# Reading a nanobody's interface with a BrnT family toxin

Our target is a bacterial toxin of the BrnT family: MIIDYDPNKSARNEQERGLPFTAAECFDWDGAVFSEDTRNDYPERRFIGLGKIGERVHVVCFTPITDGIRVISLRKANAREVRSYENATHE

Our starting binder is a nanobody of 125 residues: QVQLQESGGGLVQAGGSLRLSCTTSGFTFDFIVISWFRQAPGEEREFVGAIRLSSGSTDYADSVKGRFTISRDNAKNTFYLQMNSLKTEDTAVYYCAAAFGNPIRATDPNKYFYWGQGTQVTVSS

Structure prediction before any mutation:
């Protein structure tokens, strides 16, 4: 799977959060819960994945591309999002 | 842009067979579930079956189990619904749909973000 992204955003996210966007390669895509982000009128459809990297639930915002995704943002989930993930997956 | 297009619908006699195709364009990666749904007039969309691209595993509604089979042409990103031993109750518009990951409720149409326009299947007695 191709992981595409803005290199400057990824570098900033690594600096501020310790999460380069390449970390999305370790995201549990099969076990994740997905929703569409319709809060704004985006030029392309955006989706939010709530899933694990290692033992920790993360939030990935992405758009599908040919053969992969473009990562728009990546962060650790807050406590409410962790509970939402657990309720959706019965963990 | 992700697009799905069904084809292969038509008129068939009860007891007959028909093969539907779902052609995908715009992306081809493994964390997708492709499902078939059907809708008869005045009814809600009904789950028919699903294939998970990451594992190739399939699941079917009880009403079609043993009669319908989903398969994939890996080279062309085309998915097939082989429908055997057709009944008049199978008459519907058939849709293919796509979702991300492994939705716990693959039977829930609200989990699917991409839909084809549908193909009519009519089973005559």
């Amino acid at each position: 799977m191709i992981i595409d992204y803005d290199p400057n955003k990824s570098a900033r996210n690594e600096q501020e959060r310790g999460l380069p966007f390449t970390a999305a390669e370790c995201f549990d895509w099969d076990g994740a819960v997905f929703s569409e982000d319709t809060r704004n009128d985006y030029p392309e459809r955006r989706f939010i994945g709530l899933g694990k990297i290692g033992e920790r639930v993360h939030v990935v915002c992405f758009t599908p591309i040919t053969d992969g995704i473009r990562v728009i943002s990546l962060r650790k989930a807050n406590a409410r999002e962790v509970r939402s993930y657990e309720n959706a997956t019965h963990e | 842009q992700v697009q799905l297009q069904e084809s292969g619908g038509g008129l068939v006699q009860a007891g007959g067979s028909l093969r539907l195709s779902c052609t995908t364009s715009g992306f081809t990666f493994d964390f997708i579930v492709i499902s078939w749904f059907r809708q008869a007039p005045g009814e809600e969309r009904e789950f028919v079956g699903a294939i998970r691209l990451s594992s190739g595993s399939t699941d079917y509604a009880d009403s079609v189990k043993g009669r319908f089979t989903i398969s994939r042409d890996n080279a062309k990103n085309t998915f097939y619904l082989q429908m055997n031993s057709l009944k008049t109750e199978d008459t519907a518009v058939y849709y293919c749909a796509a979702a991300f990951g492994n939705p716990i409720r693959a039977t829930d149409p609200n989990k699917y973000f991409y839909w084809g326009q549908g193909t009519q299947v009519t089973v005559s007695s």

Let's look at where they meet. The target offers aromatic side chains on its strands, Phe34, Phe47 and Phe62, and nearby a helical stretch carrying Trp29 and the acidic Asp30. The nanobody covers this surface mainly with its CDR1 and CDR3 loops. We number each chain sequentially, without an antibody numbering scheme.

All the structures and binding outcomes here are computer predictions, not measurements. Each trial edits the best design so far, which we'll call the parent sequence, and is judged against it.

## The rim of the site

Trial 1 is Gly26→Asn in CDR1, where the glycine only grazes target Ile65 and Thr66. Predicted binding is about the same, so we keep glycine. The asparagine brushes the same residues just as lightly, and its amide apparently finds nothing useful to do.

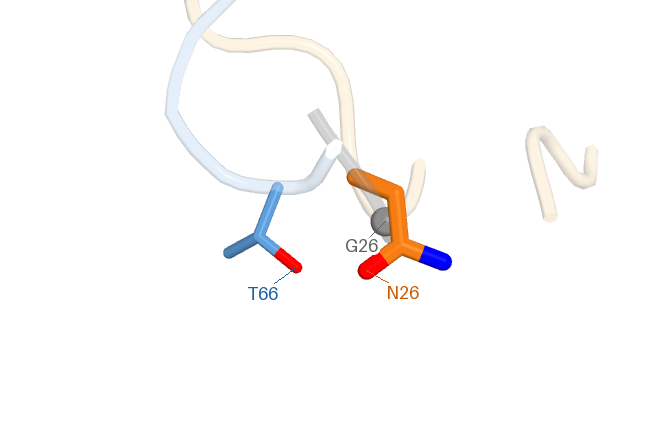
Gly26→Asn beside target Thr66, with the old side chain gray, the new one orange and the target's residues blue. Dashes in these pictures mark polar contacts in a single prediction; the description keeps to bonds found in a majority of the models.

Trial 2 takes us to CDR3 with Pro103→Asn. The proline has no consistent contact with the target. Predicted affinity increases, and this becomes the parent sequence.

Asn103 itself only skims target Asp30 and Thr89, but contacts shift elsewhere. Binder Asn102 gains a hydrogen bond to target Asp30, while binder Val2 and Tyr114 settle against target Pro64 and Arg45, respectively. In exchange, binder Ser54 loses its bond to Asp30 and binder Ile104 leaves Thr89. Proline restricts the backbone, so removing it may let the loop seat better.

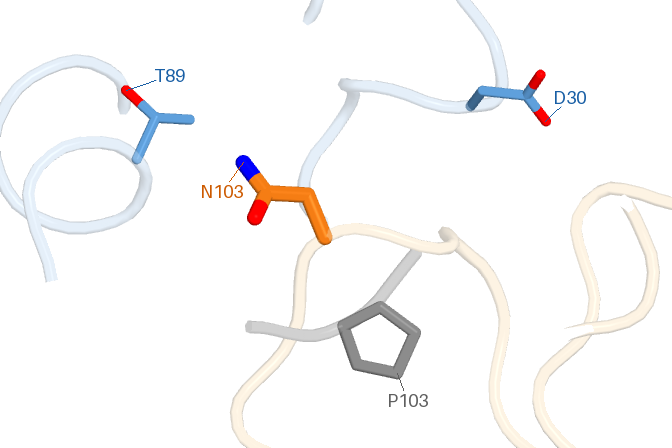
Pro103→Asn with target Asp30 and Thr89.

## The aromatic surface and its surroundings

Trial 3 is Phe113→Val, also in CDR3. This phenylalanine lies against target Phe34, Ser35, Glu36 and Phe47, and its backbone hydrogen-bonds to target Arg45. The variant is predicted to bind far more weakly, and we leave it behind. It has no reliable placement on the target, so we can't read new contacts. Presumably a short, branched valine cannot cover the surface that the ring does.

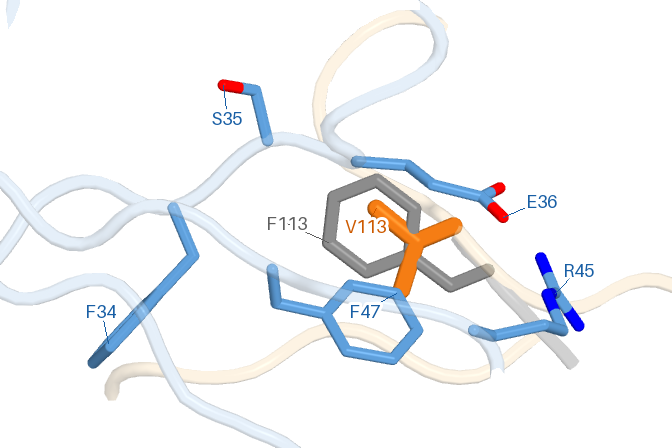
Phe113→Val with target Phe34, Ser35, Glu36, Arg45 and Phe47.

Trial 4 pairs two CDR1 edits, Phe29→Val/Phe31→Trp. In the parent sequence, Phe29 rests on target Met1, Pro64, Gly68 and Ile69, and Phe31 on target Met1, Trp29 and Phe34. Together the edits are predicted to strengthen binding, and both go forward.

Val29 keeps only target Met1 and Gly68. Trp31 holds the old ring's partners and adds target Asp30, Phe62 and Ile69. The larger indole plausibly fills this mostly hydrophobic patch better, although this trial alone cannot divide the credit.

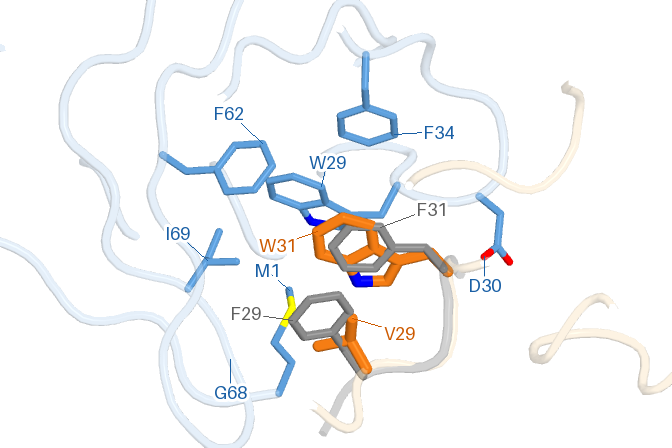
Phe29→Val/Phe31→Trp among target Met1, Trp29, Asp30, Phe34, Phe62, Gly68 and Ile69.

In trial 5, Phe100→Met replaces a CDR3 ring that sits against target Phe34, Phe47 and Phe62. Predicted binding is much weaker, so Phe100 stays. The modelled complex is too uncertain to tell us where the methionine goes. It is hydrophobic too, which suggests that this aromatic cluster favors a flat, rigid partner over a flexible chain.

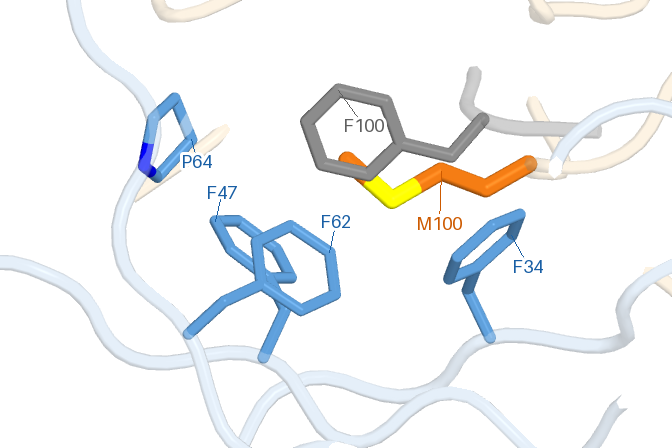
Phe100→Met with target Phe34, Phe47, Phe62 and Pro64.

Trial 6, Phe113→Lys, changes the ring that spans target Phe34, Ser35, Glu36 and Phe47. Predicted affinity decreases sharply, and the edit is dropped. No dependable arrangement of the complex emerges. You might imagine lysine pairing with target Glu36, but any such attraction seems unable to repay losing the ring and putting a charge beside the target's phenylalanines.

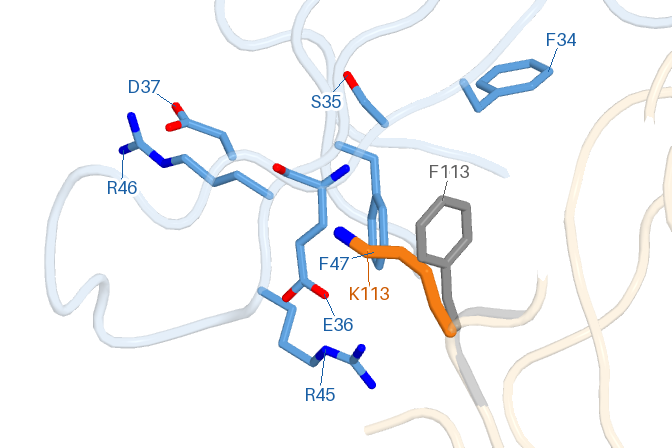
Phe113→Lys laid onto the parent's pose, with target Phe34, Glu36, Arg45, Phe47 and their neighbours.

Next door, trial 7 makes Tyr114→Asn. The tyrosine leans on target Arg45 and Phe47. This edit is predicted to weaken binding, so we keep tyrosine.

Asn114 just reaches Arg45 and no longer meets Phe47. Elsewhere, binder Phe113 loses target Phe34 and binder Trp31 loses target Asp30, while binder Phe100 gains target Pro64 and binder Asn102 changes how it bonds to the backbone of Asp30. The tyrosine probably both covers target surface and steadies its neighbour.

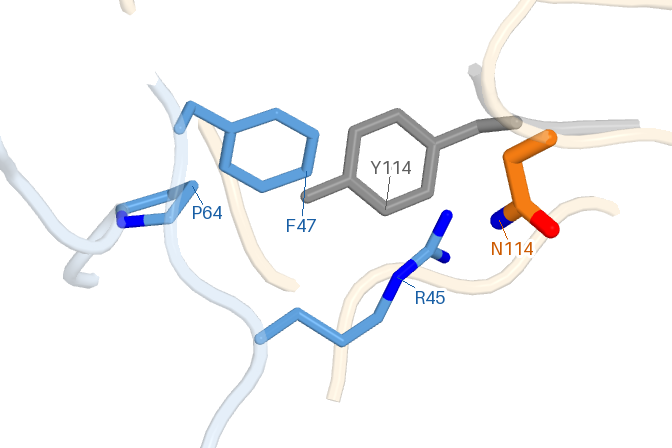
Tyr114→Asn with target Arg45, Phe47 and Pro64.

Trial 8 combines Arg105→Gln/Phe113→Glu in CDR3. Arg105 has no lasting target partner, whereas Phe113 lies along target Phe34 to Glu36 and against Phe47. Predicted binding is far weaker, and neither edit is kept. The variant cannot be positioned with confidence. A carboxylate near target Glu36 and the aromatic rings is the likelier cause, but we haven't seen the edit at 105 alone.

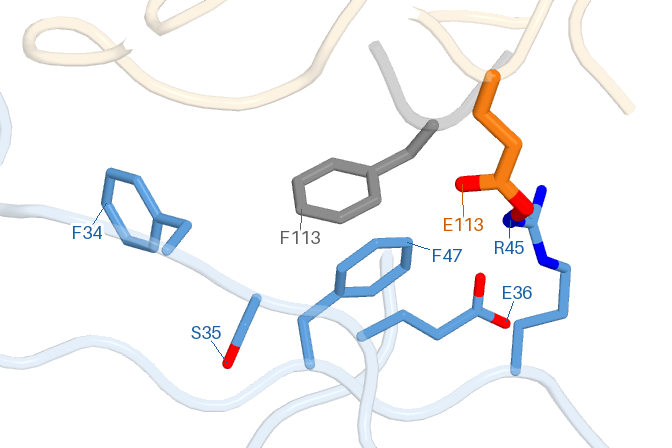
The Phe113→Glu edit with target Phe34, Ser35, Glu36, Arg45 and Phe47.

Back in CDR1, trial 9 is Val29→Tyr, where the valine touches target Met1 and Gly68. Predicted affinity is essentially unchanged, and valine remains. Tyrosine meets those same residues, so its extra bulk seems to buy little. Binder Thr28 trades a hydrogen bond to target Asp67 for packing, and target Asp30 regains its bond with binder Ser54 while losing contact with binder Trp31.

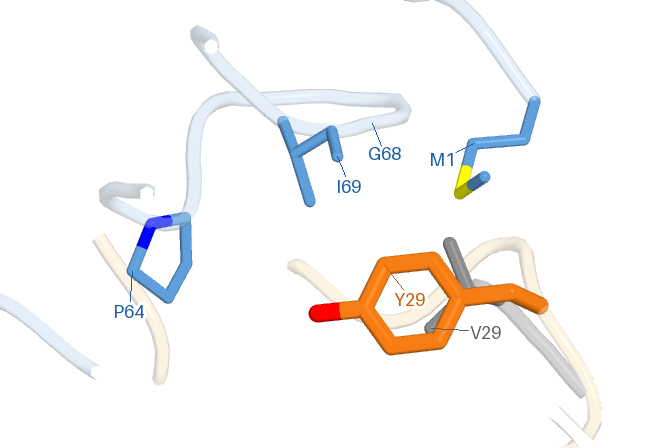
Val29→Tyr with target Met1, Pro64, Gly68 and Ile69.

Trial 10, Phe113→Leu, offers a sizeable aliphatic side chain where the ring meets target Phe34, Ser35, Glu36 and Phe47. The variant is predicted to bind much more weakly, and the parent sequence stands. There is no trustworthy geometry to inspect, but we can infer that being hydrophobic is not enough at this position.

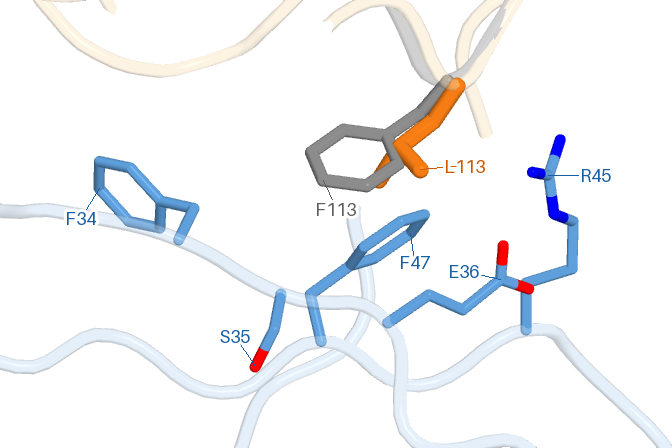
Phe113→Leu laid onto the parent's pose, beside target Phe34, Ser35, Glu36, Arg45 and Phe47.

## Target Asp30 and the nearby strands

Trial 11 is Trp31→Phe/Asn102→Asp. Trp31 contacts target Met1, Trp29, Asp30, Phe34, Phe62 and Ile69. Asn102, in CDR3, holds target Asp30 through a backbone-to-backbone hydrogen bond and further hydrogen bonding. Predicted affinity decreases greatly, so both edits are set aside.

Phe31 keeps all the tryptophan's partners except Asp30. Asp102 keeps the backbone bond but brings its negative charge close to that same target aspartate. Repulsion is a likely explanation, though the smaller ring at 31 may contribute.

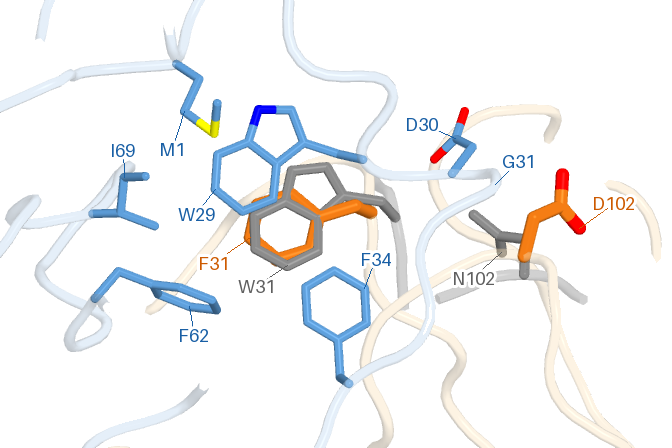
Trp31→Phe/Asn102→Asp with target Met1, Trp29, Asp30, Gly31, Phe34, Phe62 and Ile69.

Trial 12, Asn102→Ser, again replaces the asparagine that bonds to target Asp30. Predicted binding is stronger, and we have a new parent sequence.

Serine preserves both kinds of hydrogen bond. Binder Ser54 also recovers its bond to Asp30, while binder Tyr114 comes away from target Arg45. A compact, neutral hydroxyl suits a carboxylate, and it may leave more room for Ser54 to join in.

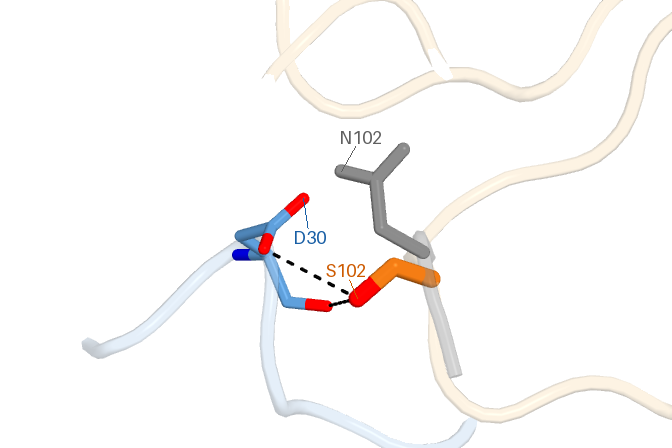
Asn102→Ser beside target Asp30.

Trial 13 applies Phe113→Leu to this new parent sequence, where the ring still covers target Phe34, Ser35, Glu36 and Phe47. The edit is predicted to weaken binding greatly and is not retained. This time we can see the contacts: leucine keeps the backbone bond to target Arg45 and touches Phe47, but loses Phe34, Ser35 and Glu36. That supports the idea that the ring bridges these stretches of strand.

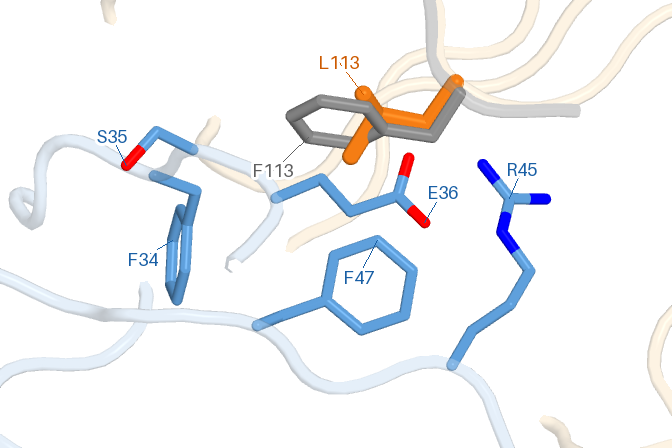
Phe113→Leu with target Phe34, Ser35, Glu36, Arg45 and Phe47.

Trial 14 is Ser54→Tyr/Phe113→Val. Ser54, in CDR2, hydrogen-bonds to target Asp30, and Phe113 makes the strand contacts we just described. Predicted binding is much weaker, and neither edit goes forward. The nanobody's placement is unresolved. Valine at 113 was already very costly on its own, so we learn little about tyrosine at 54.

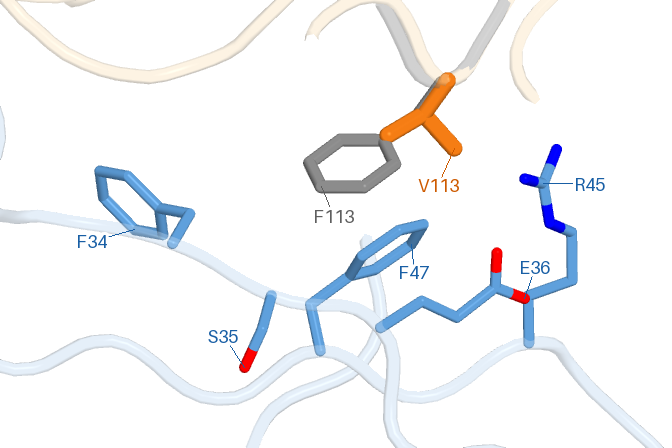
The Phe113→Val edit laid onto the parent's pose, with target Phe34, Ser35, Glu36, Arg45 and Phe47.

## The flanks of CDR1 and CDR3

Trial 15, Val29→Phe, restores the starting residue where valine now touches only target Met1. Predicted affinity hardly moves, and we stay with valine. The ring reaches target Gly68 as well as Met1, to no evident advantage. Since position 29 seems indifferent to this swap, Trp31 probably accounts for the gain in trial 4.

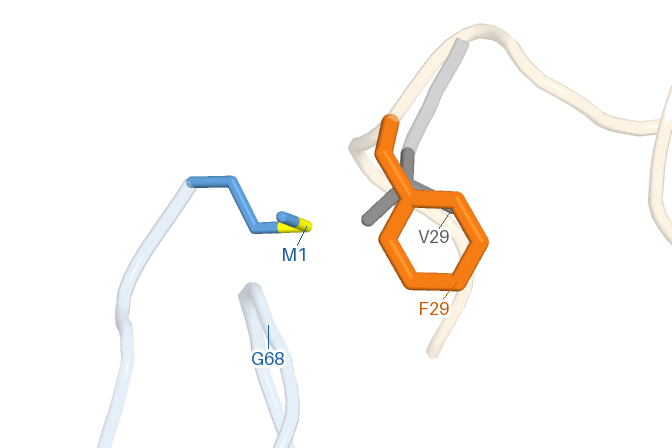
Val29→Phe with target Met1 and Gly68.

Trial 16 is Thr107→Ser, at a CDR3 position with no persistent target contact. Predicted binding stays level, and threonine is kept. Serine doesn't engage the target either, so the lost methyl group presumably matters little to the interface.

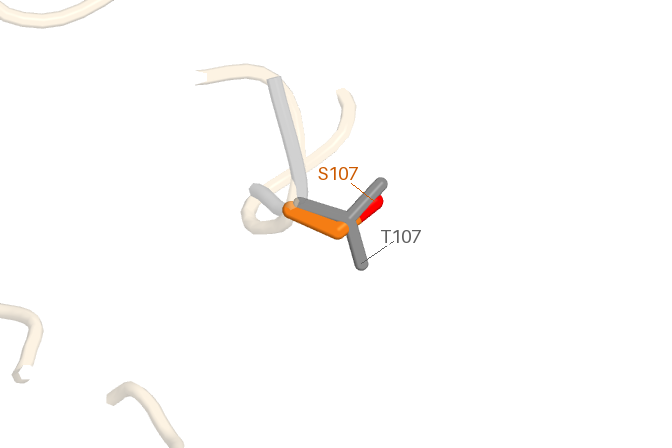
Thr107→Ser, with no target residue close enough to be drawn.

## The whole interface

Our best design overall is the one from trial 12: QVQLQESGGGLVQAGGSLRLSCTTSGFTVDWIVISWFRQAPGEEREFVGAIRLSSGSTDYADSVKGRFTISRDNAKNTFYLQMNSLKTEDTAVYYCAAAFGSNIRATDPNKYFYWGQGTQVTVSS

It carries Phe29→Val/Phe31→Trp/Asn102→Ser/Pro103→Asn and is predicted to bind far more tightly than the start, with a confidently modelled interface. In this complex, binder Asn103 rests against target Gly31 and Thr89 and hydrogen-bonds to the backbone of that glycine. Along the rim, binder Val2 and Phe27 meet target Pro64, and binder Thr28 bonds to target Asp67.

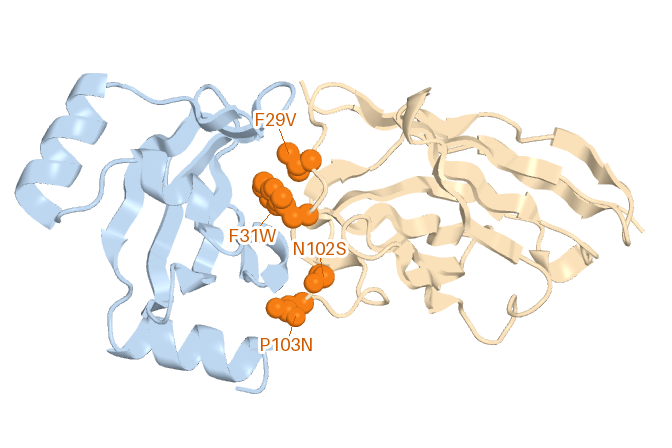
The final complex, with the target pale blue, the binder pale orange and side chains that differ from the start as orange spheres.

So what does this target want from a binder? The predictions favor aromatic side chains over its exposed phenylalanines: tryptophan at binder position 31, phenylalanine at 100 and 113, and tyrosine at 114. Around target Asp30 and Gly31 they favor small, neutral hydrogen-bonding residues, with serine at binder position 102 and asparagine in place of proline at 103. Binder positions 26, 29 and 107 tolerate the alternatives tried.

They argue against giving up the ring at binder position 113, whether for an aliphatic or a charged side chain, and against methionine at 100 or asparagine at 114. With less certainty, because that edit never came alone, they also disfavor a negative charge at 102, facing target Asp30.